The starting design was a 68-residue minibinder with two helices lying against an N-acetyltransferase from Deinococcus.

Target: MSDITIRNQTELKHYEAVLNGEVVAFAEYRPLEGAVMFAHTEVNESIEGKGIGSALIRQALDETRAAGKWVIPMCPFVVGFIQRHPEYVEAVNPQHRRIFGI

Starting binder: PSREERRREMAEFLAEVAAESFRKMVERIDREVKEFGLSPEEAQKLVRRKLADFLRMVRRMEEFLNAL

A model of the two together, with the target as the first chain:
Amino acid sequence: MSDITIRNQTELKHYEAVLNGEVVAFAEYRPLEGAVMFAHTEVNESIEGKGIGSALIRQALDETRAAGKWVIPMCPFVVGFIQRHPEYVEAVNPQHRRIFGI
Amino acid sequence: PSREERRREMAEFLAEVAAESFRKMVERIDREVKEFGLSPEEAQKLVRRKLADFLRMVRRMEEFLNAL
């Protein structure tokens, strides 16, 4: 069984998805006062379409909100995720939602 | 700090994010062209898609600054 491990590397300021010992996707962020800005997401070309990027972003957003912080989805990949999963609109400060088209 | 100071600090921060994002975009394009042996036409489509995403992000950064 292939296992994906998703973990937050706080010193590197990114979430990463690890498959078979290799980092196959990452989501970089910058902590701000009361918020986390997600600035860049990369999913390896060879594994695109397998839902790994979505799983990565889901965990990152869930953990950000569990920590009581707003999500600022500056990264287009994260905007796209929220558009496909509207239940995550609530993770974004209402004052910012129009900016990101959500 | 004043509102103007916070806006200036955020603008500098977002400019740094944009610069790094652009650099990473260029590196990603280079990797994909080489890894998949993309034709010139395929590479052009990749560049156009990546650049459109980047420009959209920059526009949102500007809107974010204006909302501060």

The first helix ran along the target's strands. Its F13, L14 and V17 covered a patch formed by target R30, M37 and A39, while its K24, R28 and R31 paired with target glutamates. On the second helix, M57, M61 and F64 gathered around target M74, with R60 and E63 beside target I99. Every structure here, and every gain, loss or tie, is a computational estimate rather than a measurement.

## Variant 1: L46A + R60N

Binder L46 had no steady target contact, while R60 lay against target I99 and F100 and hydrogen-bonded to the F100 backbone. Predicted affinity was higher, and the variant became the current lead. N60 kept only the packing on F100, and binder R28 lost its salt bridges to target E45 and E48. These losses do not explain the gain.

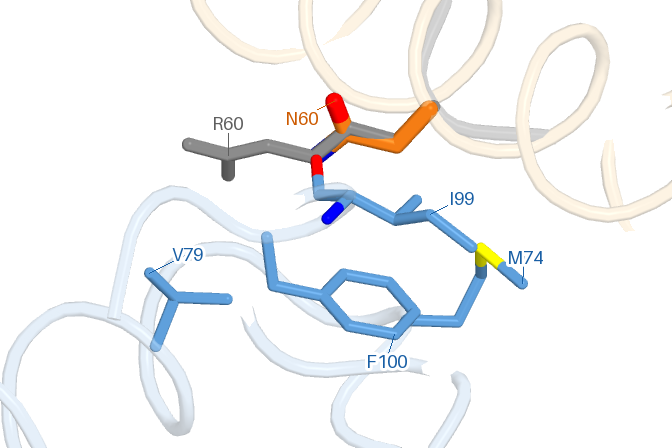
R60N near target M74, V79, I99 and F100, with the old side chain gray, the new one orange and target residues blue. Only one of the repeated predictions is pictured each time, with dashes for its possible hydrogen bonds; some don't hold up in repeat predictions, and the text doesn't count them.

## Variant 2: L14N + V17E

Binder L14 rested on target M37, and V17 grazed target A39. The modelled interaction got much weaker, so the lead was kept. E17 formed a salt bridge with target R30, but N14 left M37 and only brushed target M74. The new ion pair probably could not repay the loss of hydrophobic cover.

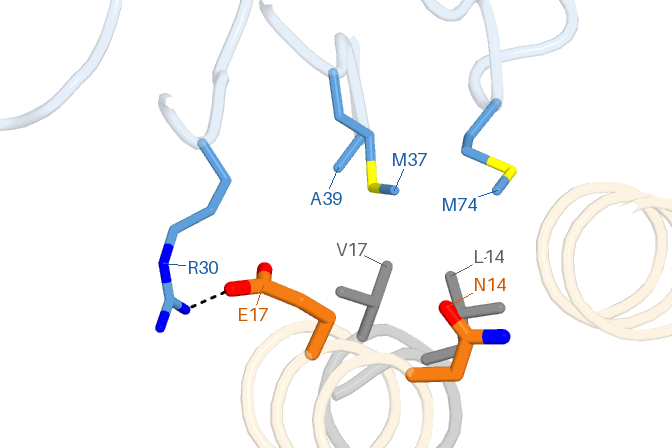
V17E and L14N with target R30, M37, A39 and M74.

## Variant 3: F13W + F36H

Binder F13 sat against target R30, L32 and M37, whereas F36 now had no lasting contact. The pair was predicted to be harmless but no help, and was not kept. W13 retained R30 and M37 and traded L32 for target A39, suggesting room for a larger ring. H36 stayed unengaged.

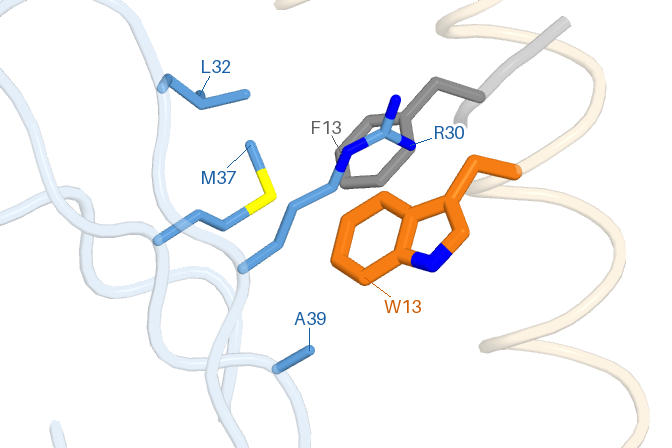
F13W with target R30, L32, M37 and A39.

## Variant 4: L14E + D53K

Binder L14 covered target M37, and D53 leaned on target P76. This variant underperformed badly in silico and was dropped. The binder took a different pose, with E14 against target M74 and K53 skimming target L12 and R30. A charge on the hydrophobic patch may have been costly, though the charge reversal at 53 could also have mattered.

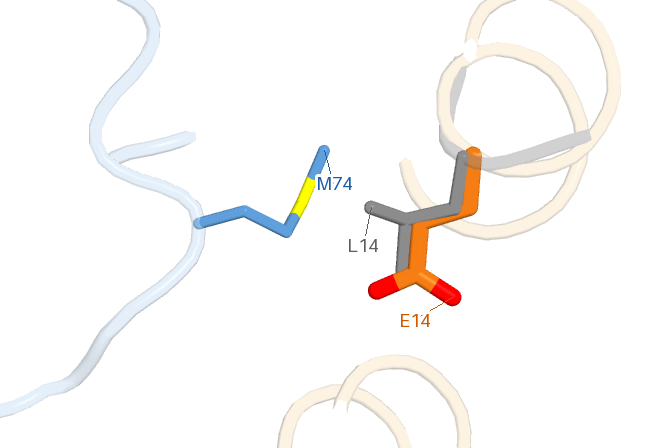
L14E near target M74, with the lead superimposed on the variant's pose.

## Variant 5: F13A + R28H

Binder F13 spanned target R30, L32 and M37, while R28 lightly touched target E42, V43 and E45. Predicted affinity was lower, and the lead stood. A13 reached only R30, and H28 just grazed E42. Alanine was probably too small to cover the patch, and histidine offered less reach and charge toward the glutamates.

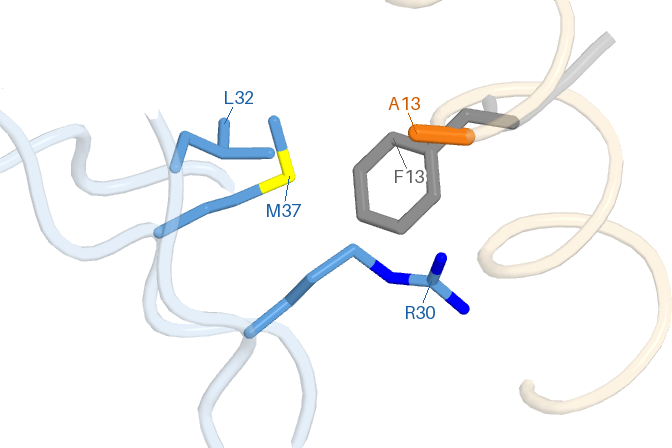
F13A with target R30, L32 and M37.

## Variant 6: E32L + E63A

Binder E32 lay close to the like-charged target E45, and E63 brushed target I99. The modelled interaction was essentially unchanged, so neither substitution was carried forward. L32 found no steady partner, and A63 still brushed I99. Removing the apparent repulsion brought no net benefit, perhaps because water screened it.

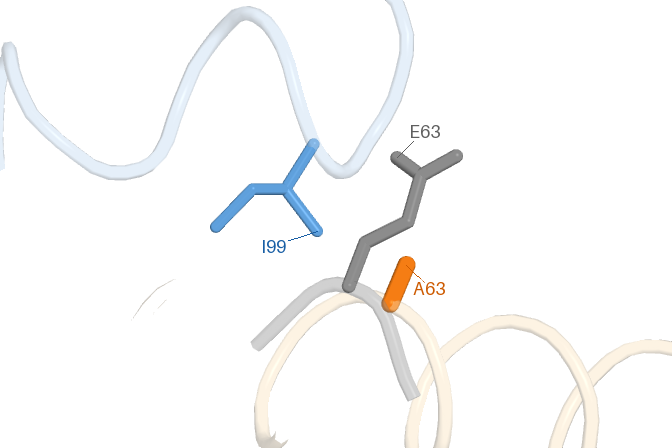
E63A beside target I99.

## Variant 7: L14A + M57Y

Binder L14 contacted target M37, and M57 nestled against target M74 and P76. The combination was predicted to be very harmful and was discarded. No reliable binding pose emerged, leaving no new contacts to interpret. Shrinking one hydrophobic side chain while making another bulkier and stiffer may have spoiled the fit of both helices.

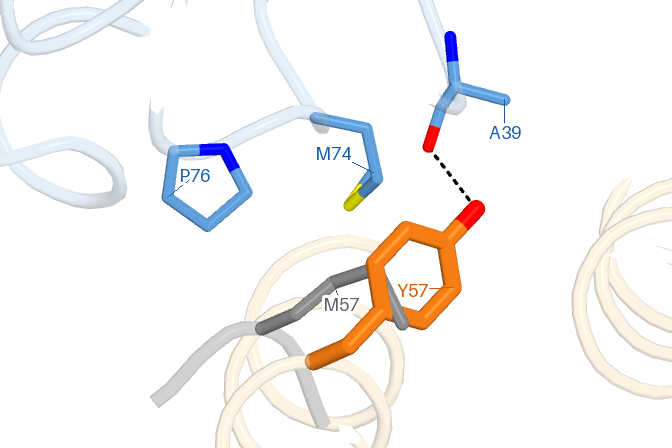
M57Y with target A39, M74 and P76.

## Variant 8: F13L + M61H

Binder F13 lay over target R30, L32 and M37, and M61 met target M74. Predicted affinity was far lower, and the lead stayed in place. The binder could not be positioned with confidence. A polar histidine might suit M74 poorly, but this pair alone could not show which substitution was responsible.

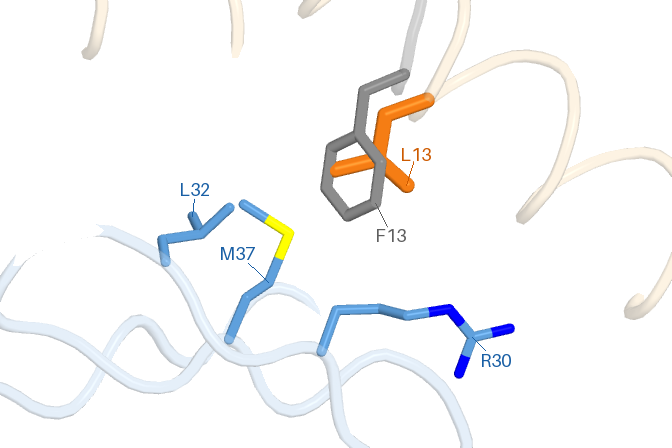
F13L with target R30, L32 and M37, the variant superimposed on the lead's pose.

## Variant 9: L14F + F64A

Binder L14 sat on target M37, while F64 fitted among target I72, M74 and H96. The modelled interaction became much weaker, and the variant was set aside. In an altered pose, F14 met target M74 and F100, and A64 scarcely reached M74. Losing the ring at 64 plausibly removed an anchor, and adding one at 14 did not make up for it.

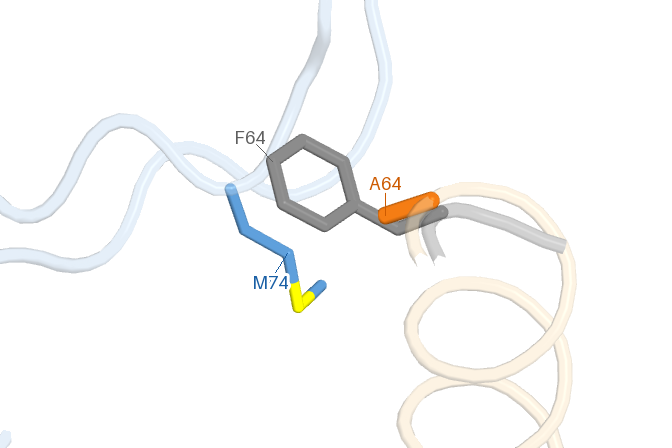
F64A near target M74, with the lead superimposed on the variant's pose.

## Variant 10: L14D + F36W

Binder L14 packed against target M37, and F36 had no stable partner. The variant underperformed the current lead by a wide margin in silico and was not kept. It gave no trustworthy pose. Aspartate is short, charged and a poor helix former, which made it the likelier cause.

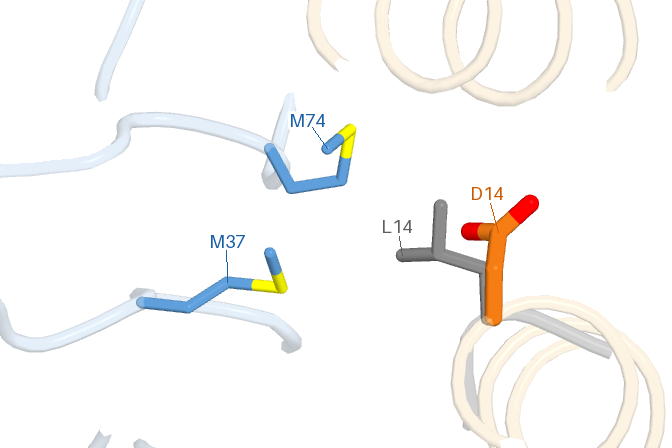
L14D with target M37 and M74, the variant superimposed on the lead's pose.

## Variant 11: L14Y + K24R

Binder L14 touched target M37, while K24 formed a salt bridge with target E28 and lay along target H40. Predicted affinity was much lower, so the lead was retained. Y14 contacted both M37 and target M74, and R24 kept the salt bridge but lost H40. These contacts hardly explain so large a drop, though tyrosine may have fitted awkwardly where leucine had sat.

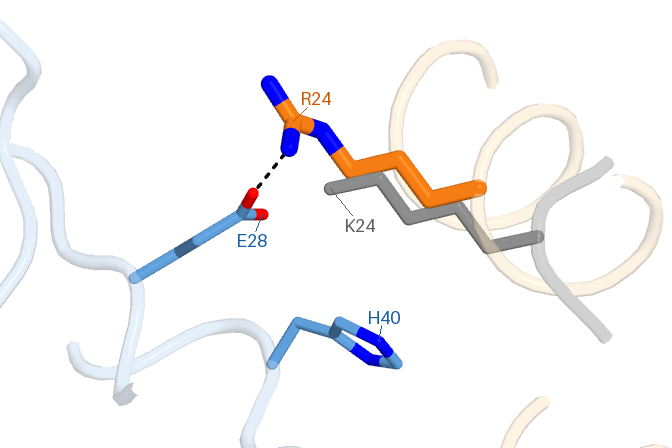
K24R with target E28 and H40.

## Variant 12: S21N + E63K

Binder S21 and E63 made only glancing contact with target A39 and I99, respectively. The modelled interaction got stronger, and this variant became the current lead. N21 hydrogen-bonded to the A39 backbone and to target H40, and also packed against that histidine. K63 settled on I99, and binder R28 regained its salt bridge with target E45. Asparagine's amide probably reached polar groups that serine could not, although both substitutions may have contributed.

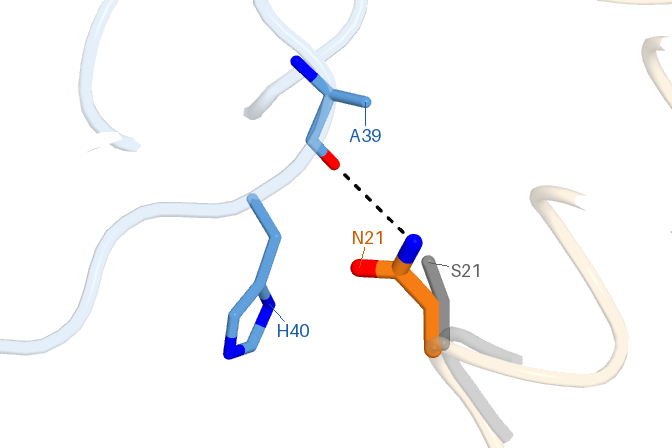
S21N with target A39 and H40.

## Variant 13: F13L + F36K

In the new lead, binder F13 covered target R30, L32 and M37, and F36 rested on target E45. The variant outperformed it in silico and took its place. L13 kept R30 and M37, K36 formed a salt bridge with E45, and binder E16 paired with R30. Lysine plausibly suited the acidic loop better than phenylalanine had. Leucine's acceptance here also pointed to M61H as the problem in variant 8, though the backgrounds differed.

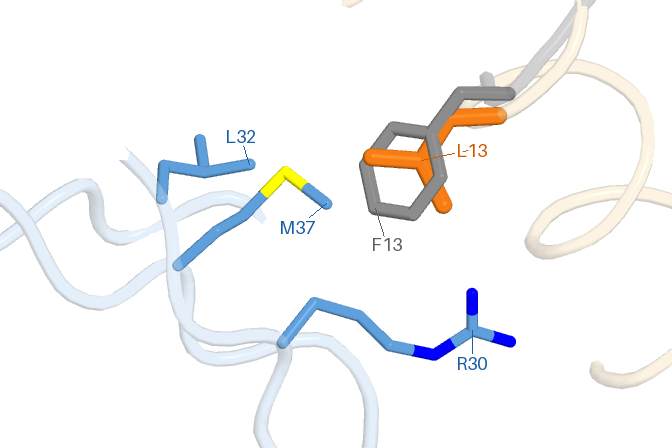
F13L with target R30, L32 and M37.

## Variant 14: M10R + L14Q

Binder M10 skimmed target L32, and L14 still lay on target M37. These substitutions were predicted to be very harmful and were rejected. The pose changed, and neither R10 nor Q14 held a steady contact. Replacing both hydrophobic side chains with polar ones probably loosened this end of the helix from the target.

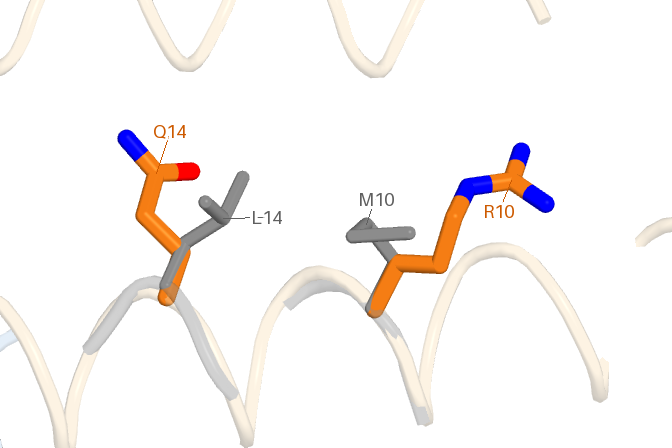
L14Q and M10R, with the lead superimposed on the variant's pose and no target residue near enough to draw.

## Variant 15: V47A + K63A

Binder V47 had no persistent target contact, and K63 lay against target I99. Predicted affinity hardly moved, and the lead was unchanged. A47 remained out of contact, while A63 still packed on I99. The lysine therefore seemed dispensable, making N21 the likelier source of the gain in variant 12.

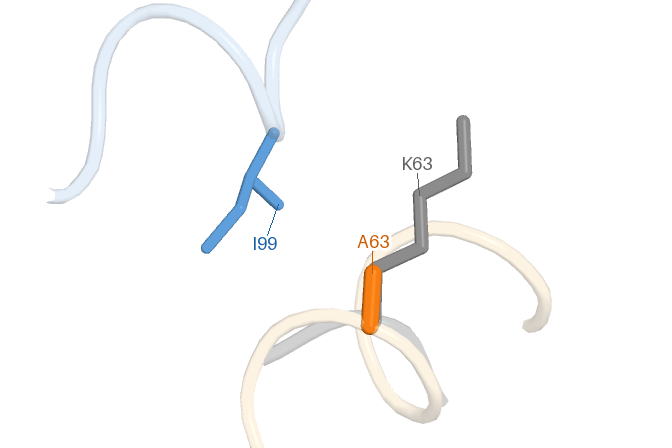
K63A beside target I99.

## Variant 16: K24A + E35R

Binder K24 paired with target E28 and packed against target H40, whereas E35 had no regular partner. The variant tied with the current lead in silico and was not adopted. A24 lost the salt bridge and only grazed H40 and target E42, while R35 and binder R31 both bridged to target E45. Gains at the acidic loop may have offset the loss at E28.

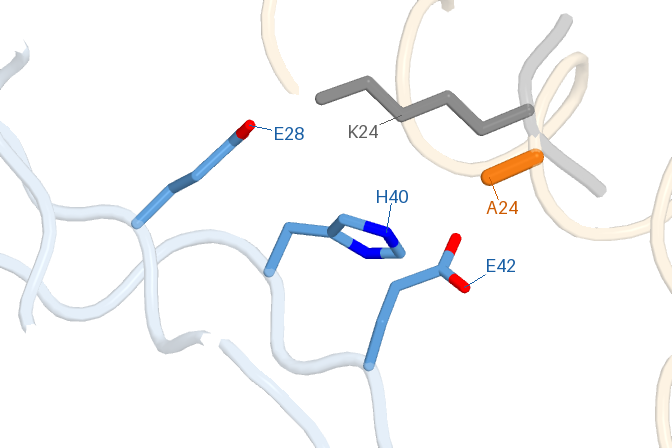
K24A with target E28, H40 and E42.

## The final design

Variant 13 was the best overall, carrying F13L + S21N + F36K + L46A + R60N + E63K. Its interface was modelled with confidence, and its predicted affinity was far higher than that of the starting design.

Final binder: PSREERRREMAELLAEVAAENFRKMVERIDREVKEKGLSPEEAQKAVRRKLADFLRMVRNMEKFLNAL

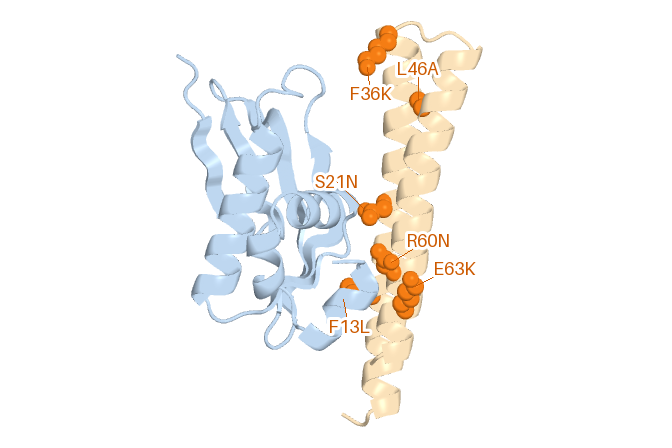
The whole final complex, with the target pale blue, the binder pale orange and side chains that differ from the start as orange spheres.

## What this target wants

The predictions favored hydrophobic cover over target M37 and M74. Leucine at binder position 14 stood out, since every variant that replaced it fared far worse, although each also carried a second substitution. Position 13 accepted leucine, phenylalanine or tryptophan, and the variant with alanine did worse. Around target M74, the best design kept binder M57, M61 and F64, and variants with tyrosine, histidine or alanine at those respective positions did very poorly.

At the polar edge, the predictions favored asparagine at binder position 21, bonded to the target A39 backbone and lying against target H40. They also favored complementary charges: binder E16 and E20 near target R30, and binder K24, R28 and K36 near target E28, E42 and E45, respectively, though K24 could be traded for a positive charge elsewhere. Binder positions 32, 47 and 63 appeared tolerant. The changes to avoid were those that shrank, enlarged or added polarity to the central hydrophobic residues, especially L14, even when a new salt bridge came with them.